Side-Chain Edits in a Nanobody Facing Protein Mmf1

The target is protein mmf1 from Dothideomycetes, shown here as a sequence that may be one domain of it: MIEGTVQDRTKQILQNLASVLEAAGSDMSRVIKVNIFLTDMGDFGAMNEVYDTFFTAPKPARTCVAVKSLPLGTDVEIECIASTDSPKL
The starting binder is a nanobody, with residues numbered sequentially along the chain: QVQLVESGGGLVQAGGSLRLSCTASGYTDGITRMAWYRQAPGKERELVAAIYLVGIIKYADSVKGRFTISRDNTKNTVSLQMDSLKPEDTAVYYCNAREFSPGRGGYEDFWGQGTQVTVSS

Predicted structure:
Amino acid sequence: MIEGTVQDRTKQILQNLASVLEAAGSDMSRVIKVNIFLTDMGDFGAMNEVYDTFFTAPKPARTCVAVKSLPLGTDVEIECIASTDSPKL
Amino acid sequence: QVQLVESGGGLVQAGGSLRLSCTASGYTDGITRMAWYRQAPGKERELVAAIYLVGIIKYADSVKGRFTISRDNTKNTVSLQMDSLKPEDTAVYYCNAREFSPGRGGYEDFWGQGTQVTVSS
């Protein structure tokens, strides 16, 4: 868990996703769905300030919900689904 | 901007070893991957090894088992240990850093000046 603000944790998660997607033959522009889980919906504005800098139009479909708790006591988790550049041979 | 400085190239006999080093400086917060590429005369630049921010490592088939990429605790310095060198490893080796630039819509590549590796038979 990255210490600091929910903004700091959101930034680190999205940078990690950018790295994972690239390593898998994809990238952030190929993201089609994002799921965001917050332990407090009061954090939505702070999370979203960072989130909006990582995606350009057309933005992926998005779900954001509040949950009772997240693993390791974090206040935010983000996952995504993306297409790959794998050729259809 | 990111600036990359390579070091460690040189002349070595076949079967020998070299260690390349690359240090990234400037604004490095957005780096998602660092890598080594090489270019032999008359050939296209090719990926040799990459290390991703999340710790994933990839190697070209031609160097697997002989080359090892690693990075320091700050993640600003990446090294390539090259063992069991062959004449066909002769090339200019380039350090590469890739950034994801929030707000600019994409990934951007930065390159070092290159360092010559020559493997004599």
Structures and binding outcomes alike are computed, not measured; however plausible they look, they remain predictions.

1. The first variant carries Y52Q/P102F, one edit in CDR2 and one in CDR3. In this model, the pair renders the binder less sticky toward the target, and the starting design stays the incumbent. In the incumbent, binder Y52 lies against target E22 and A23, while binder P102 rests on target T53 and F54. The variant's own placement is unsettled, so its new contacts cannot be described. Glutamine is polar but has no aromatic ring, which may weaken the contact with E22 and A23. Because P102F came along, the loss cannot be assigned to either edit.

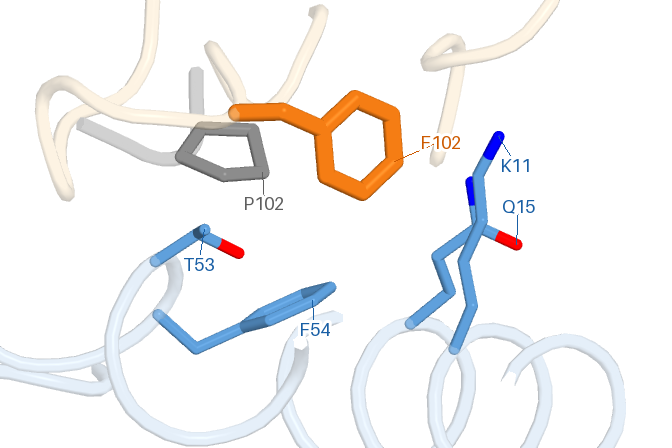
P102F on the binder, with target residues K11, Q15, T53 and F54; the old side chain is gray, the new one orange and the target blue. Dashes in these pictures mark polar contacts in a single prediction; some don't hold up in repeat predictions, and the text doesn't count them.

2. The next variant makes a single edit, Y52->W. Predicted binding of the target by this binder deteriorates sharply, and the incumbent is kept. Position 52 is the CDR2 site that covers target E22 and A23. Tryptophan keeps an aromatic surface, but it is larger than tyrosine and lacks its hydroxyl. A plausible inference is that the site is sensitive to size as well as to aromaticity. The model gives no dependable view of where the tryptophan goes, so a clash remains a possibility, not an observation.

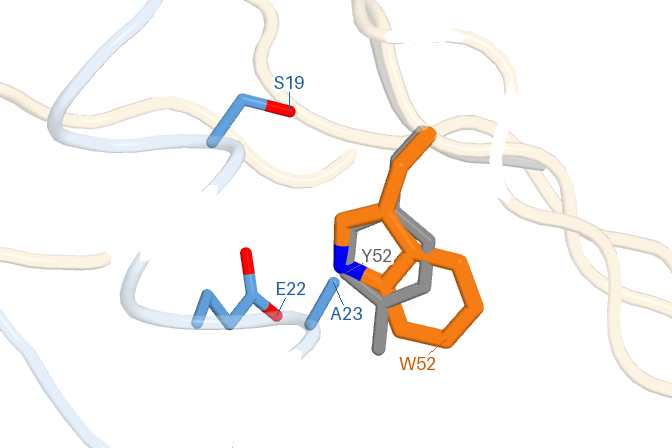
Y52W on the binder, with target residues S19, E22 and A23.

3. Y52->K is again a single edit at the same CDR2 position. The predicted annotation for the binder is that lysine makes it bind the target much worse, so the incumbent does not change. Tyrosine's contact with target E22 and A23 is what the edit puts at risk. Lysine is positively charged and E22 negatively charged, so an attraction might have been expected on paper. The prediction suggests that this possible attraction does not make up for losing the aromatic ring. No reliable pose shows whether the lysine reaches E22 at all.

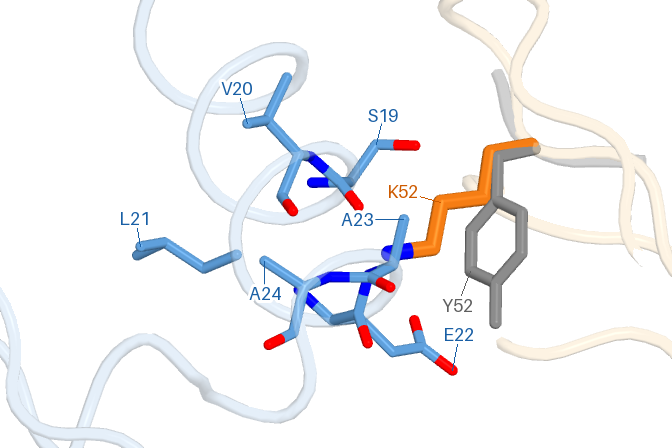
Y52K on the binder, laid onto the earlier design's pose, with target residues S19, V20, L21, E22, A23 and A24.

4. This variant combines G30A/L53F/R98K, with one edit in each of the three CDRs. Predicted engagement of the target by the variant wanes, and the incumbent remains in place. Binder G30 only grazes target Q15. Binder L53 does more: its side chain covers Q15 and S19, and its backbone hydrogen-bonds to S19. Binder R98 lies along E22 and forms a salt bridge with it. Lysine keeps the positive charge of arginine, but phenylalanine is bulkier than leucine, and crowding at position 53 is one possible cause. The three edits are not separated, and their new contacts are unresolved.

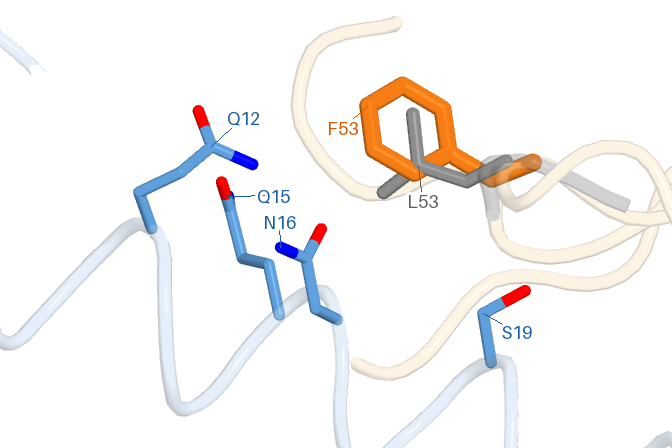
L53F on the binder, with target residues Q12, Q15, N16 and S19.

5. T32I/F100L pairs a CDR1 edit with a CDR3 edit. I'd call the pair neutral for predicted binding of the target; the incumbent is retained. Binder T32 starts with a backbone hydrogen bond to target S19, side-chain packing on S19 and a hydrogen bond to E22. Isoleucine keeps the backbone bond and spreads over A18, S19 and E22, but gives up the hydrogen bond to E22. Binder F100 sits against A18, M28 and F54; the smaller leucine keeps A18 and F54 and loses M28. Binder R33 and R98 also lose packing on E22, and P102 loses F54. Gains at position 32 may be offset by these losses.

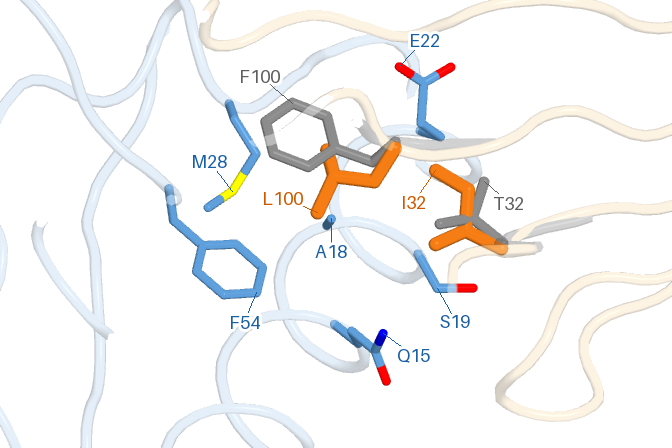
T32I and F100L on the binder, with target residues Q15, A18, S19, E22, M28 and F54.

6. Y52->L returns to CDR2 with one edit. In this model, leucine renders the binder far less sticky toward the target, and the incumbent holds. The tyrosine it replaces covers target E22 and A23. Leucine is hydrophobic but has neither an aromatic ring nor a hydroxyl, so greasiness alone is probably not enough here. As with the other single edits at this position, the new side chain's placement is too uncertain to read contacts from it.

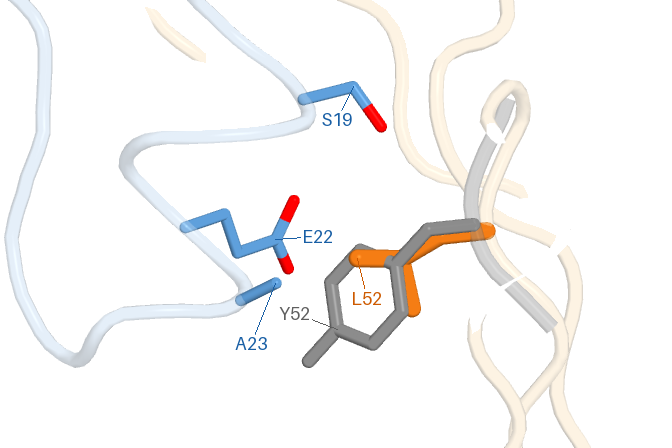
Y52L on the binder, with target residues S19, E22 and A23.

7. Y52D/F100K/G105L alters one CDR2 residue and two CDR3 residues. Predicted binding of the target by this binder deteriorates greatly, leaving the incumbent as it was. Aspartate would bring a negative charge toward target E22, which is also negative. Lysine would put a charge where binder F100 rests on the largely hydrophobic group A18, M28 and F54. Binder G105 makes only a slight contact with T56, and leucine adds bulk there. Unfavorable charge placement is a reasonable suspicion, but the edits came together and the modelled pose is not reliable.

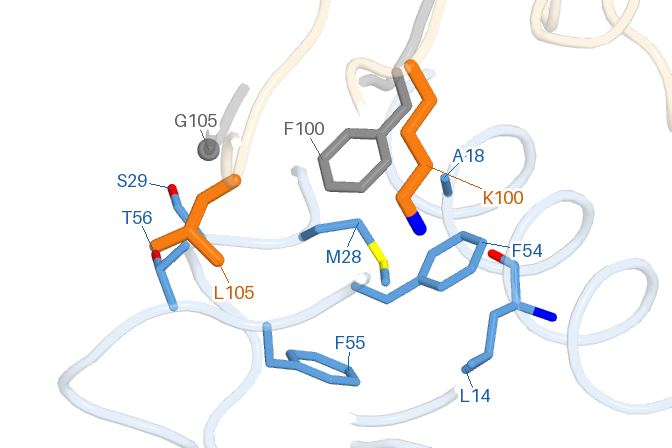
F100K and G105L on the binder, laid onto the earlier design's pose, with target residues L14, A18, M28, S29, F54, F55 and T56.

8. V54L/F100V changes one hydrophobic residue in CDR2 and another in CDR3. The predicted annotation for the binder is that the pair makes it bind the target better, and this variant becomes the new incumbent. Binder V54 had touched target N16, S19 and V20; L54 keeps only N16. Binder F100 had touched A18, M28 and F54; V100 keeps only F54. Binder I56 gains V20, while P102 loses its packing on F54. The listed contacts shrink overall, so they do not explain the improvement, and neither edit can be given the credit.

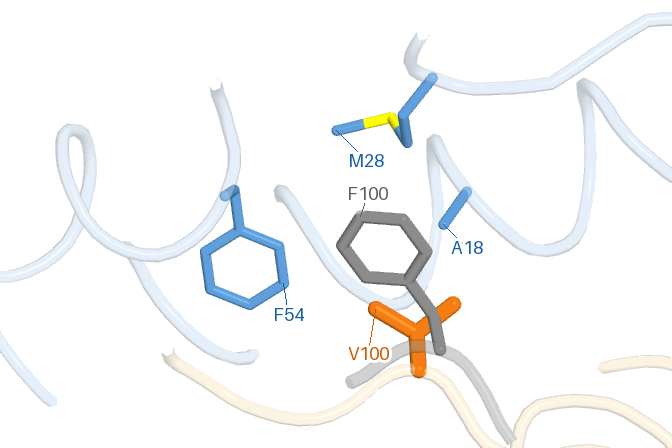
F100V on the binder, with target residues A18, M28 and F54.

9. Built on that new incumbent, L53F/G103S/Y107V makes one CDR2 edit and two CDR3 edits. Predicted engagement of the target by the variant wanes severely, and the incumbent is unchanged. Binder L53 packs on target Q15 and S19 and holds S19 through its backbone. Binder G103 shares a backbone-to-backbone hydrogen bond with T53. Binder Y107 hydrogen-bonds through its side chain to the backbone of A18 and lies against E22 and D27. Valine cannot make that side-chain hydrogen bond, but the added bulk at 53 and 103 could matter as much. The unresolved pose leaves the cause open.

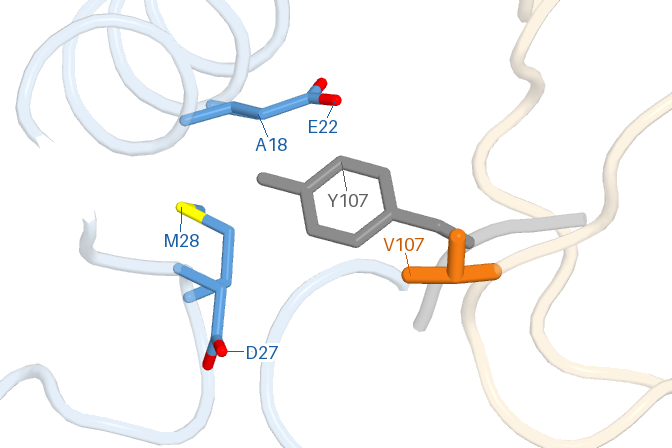
Y107V on the binder, laid onto the earlier design's pose, with target residues A18, E22, D27 and M28.

10. I56M/P102L/G103Q touches CDR2 once and CDR3 twice. I'd call the combination a clear loser for predicted binding of the target, so the incumbent stays. Binder I56 packs on target V20 and A23, P102 makes slight contact with T53, and G103 bonds backbone to backbone with T53. Glutamine gives position 103 a sizeable side chain where glycine has none, which may disturb the close approach to T53. That is only an inference: the new contacts are not resolved, and the methionine and leucine edits were not tested alone.

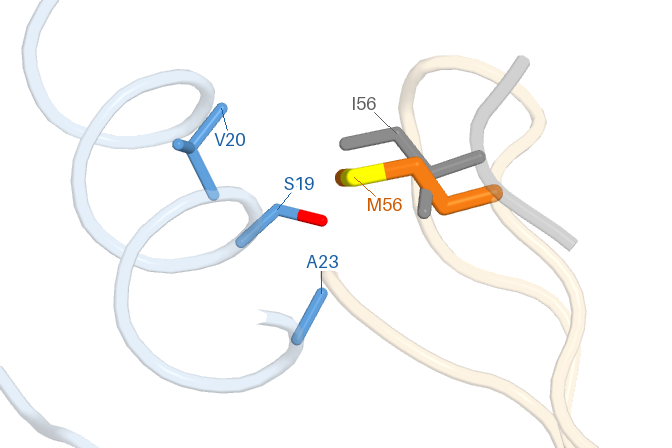
I56M on the binder, with target residues S19, V20 and A23.

11. Y52D/G103A joins a CDR2 edit to a CDR3 edit. In this model, the pair renders the binder far less sticky toward the target, and the incumbent is kept. Tyrosine's place beside target E22 and A23 goes to an aspartate, whose negative charge is poorly suited to a neighbor such as E22. At position 103, alanine adds only a methyl group next to the backbone bond with T53. Charge repulsion is a likely contributor, although the variant does not isolate it and its pose is uncertain.

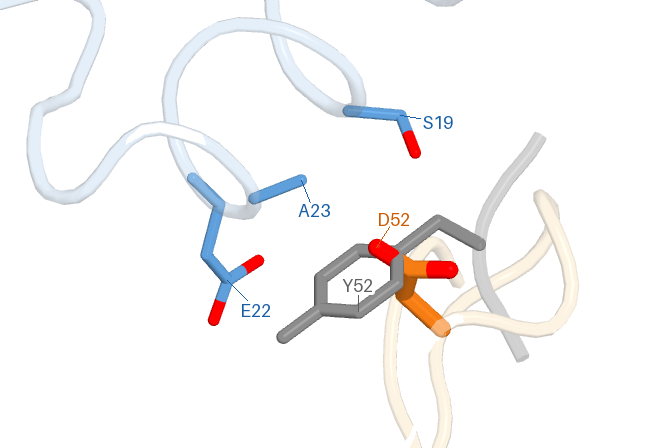
Y52D on the binder, with target residues S19, E22 and A23.

12. R104D/Y107S places two edits in CDR3. Predicted binding of the target by this binder remains comparable, and the incumbent is retained. Binder R104 grazes target T53 and T56; D104 grazes only T56. The change at 107 looks larger: tyrosine's side-chain hydrogen bond to the backbone of A18 disappears, as does its packing on D27, and serine leaves only a faint contact with E22. The near-level outcome suggests that Y107's visible contacts contribute less than their number implies, unless R104D compensates for their loss.

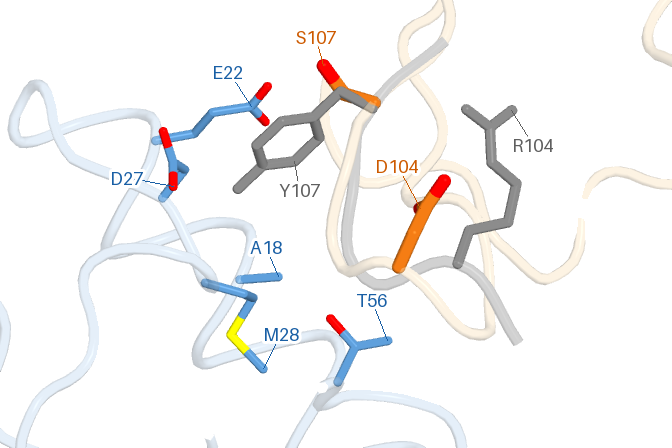
Y107S and R104D on the binder, with target residues A18, E22, D27, M28 and T56.

13. T32->I is tried by itself in CDR1. The predicted annotation for the binder is that isoleucine makes it bind the target better, and the variant becomes the new incumbent. Threonine had packed on target S19 and hydrogen-bonded to it through the backbone. Isoleucine keeps that backbone bond and extends its packing to Q15 and A18. Binder R98 loses packing on E22 but keeps its salt bridge. The larger hydrophobic side chain probably helps by covering more of the helix surface, and here the edit stands alone.

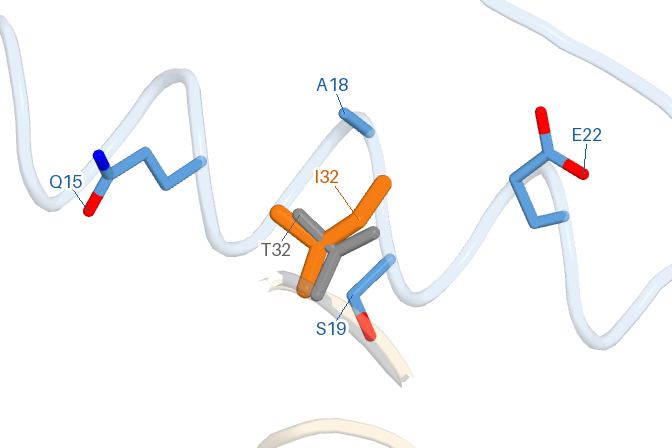
T32I on the binder, with target residues Q15, A18, S19 and E22.

14. L54V/I56P/P102F makes two CDR2 edits and one CDR3 edit. Predicted engagement of the target by the variant wanes severely, and the incumbent remains. V54 touches target N16 and V20 and adds a backbone hydrogen bond to S19, while F102 packs on T53 and F54 but loses P102's backbone bond to T53. P56 keeps only a trace of I56's contact with A23 and none with V20. Binder I32 also loses Q15. Lost hydrophobic cover at position 56 may contribute, but the combined edits prevent a firm assignment.

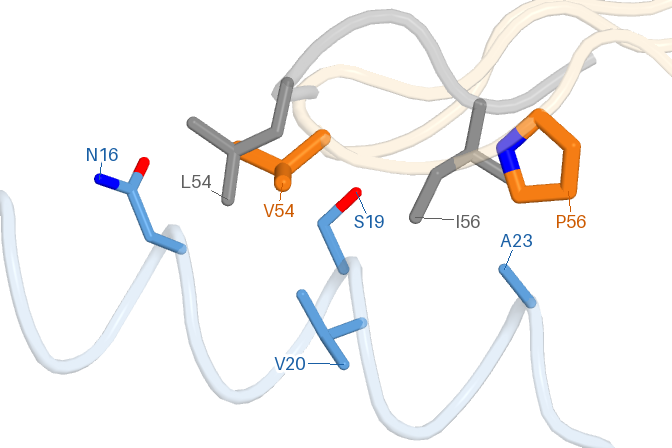
L54V and I56P on the binder, with target residues N16, S19, V20 and A23.

15. Y27F/V100A/Y107F trims side chains in CDR1 and CDR3. I'd call the set neutral for predicted binding of the target, so the incumbent does not change. Binder Y27 had only brushed target K11, and F27 has no steady contact. V100 had packed on F54; A100 just grazes A18 and F54. Y107 had packed on E22, D27 and M28 and hydrogen-bonded to the backbone of M28, whereas F107 barely meets E22. Phenylalanine lacks the hydroxyl needed for that bond, yet the set as a whole shows no clear predicted cost.

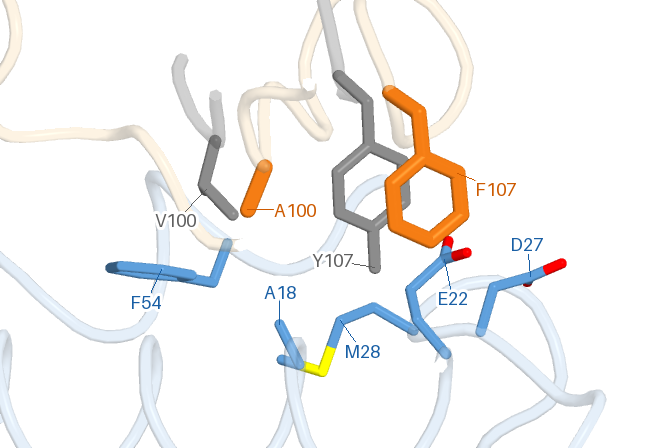
Y107F and V100A on the binder, with target residues A18, E22, D27, M28 and F54.

16. R98->D is a single CDR3 edit. In this model, aspartate renders the binder far less sticky toward the target, and the incumbent stands. Binder R98 forms a salt bridge with target E22. Aspartate reverses the charge, so an attraction is probably replaced by repulsion between two negative groups. The variant's pose is not dependable, but the direction of the prediction agrees with this simple charge argument.

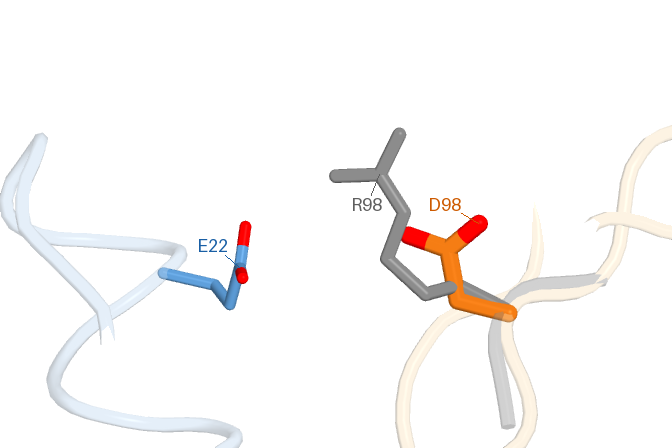
R98D on the binder, laid onto the earlier design's pose, with target residue E22.

17. V100F/G106R/Y107A makes three edits in CDR3. Predicted binding of the target by this binder improves, and the variant becomes the incumbent. F100 regains target A18 and M28 while keeping F54, consistent with a broad aromatic side chain suiting this hydrophobic patch. R106, like the glycine before it, has no steady target contact. A107 gives up the tyrosine's packing on D27 and M28 and its hydrogen bond to the backbone of M28, leaving a faint touch on E22. Binder I32 and R98 both gain packing on E22. The three edits share the credit, since none was tested apart.

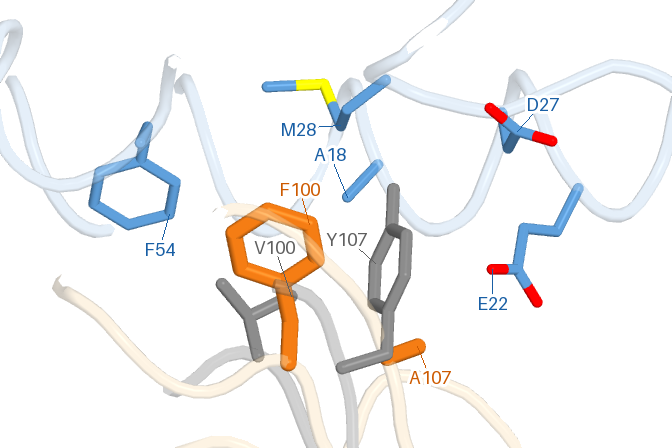
V100F and Y107A on the binder, with target residues A18, E22, D27, M28 and F54.

This last variant is the best overall, and is predicted to bind far better than the start. It differs from the starting design by T32I, V54L, G106R and Y107A, with F100 restored: QVQLVESGGGLVQAGGSLRLSCTASGYTDGIIRMAWYRQAPGKERELVAAIYLLGIIKYADSVKGRFTISRDNTKNTVSLQMDSLKPEDTAVYYCNAREFSPGRGRAEDFWGQGTQVTVSS

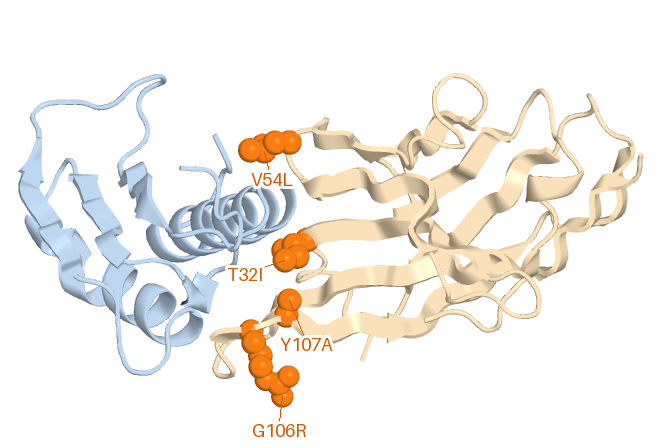
The whole final complex, with the target in pale blue, the binder in pale orange and the side chains that differ from the start as orange spheres.

What this target wants from a binder, as far as the predictions show, is a mostly hydrophobic surface with a well-placed positive charge. At position 52 they favor tyrosine against target E22 and A23: tryptophan, lysine and leucine each fail alone, and glutamine and aspartate fail in combinations. At 98 they favor arginine, which pairs with E22; aspartate is strongly disfavored, while lysine was tried only within a weaker combination.

At 32, isoleucine is favored for covering Q15, A18, S19 and E22. At 100, phenylalanine best covers A18, M28 and F54, though smaller hydrophobic residues are tolerated in some combinations; lysine appears only in a failed one. Leucine at 53 and isoleucine at 56 are sensible to keep, as is glycine at 103 for its backbone bond to T53, but every edit at these sites came with others. Leucine at 54 belongs to the best design without clear proof of its own effect.

Position 107 looks permissive: serine, phenylalanine and alanine all occur in variants that hold level or improve, despite losing tyrosine's contacts. The main things to avoid are negative charge facing E22 and the loss of tyrosine at 52. A longer list of contacts is not, by itself, a reliable sign of stronger predicted binding.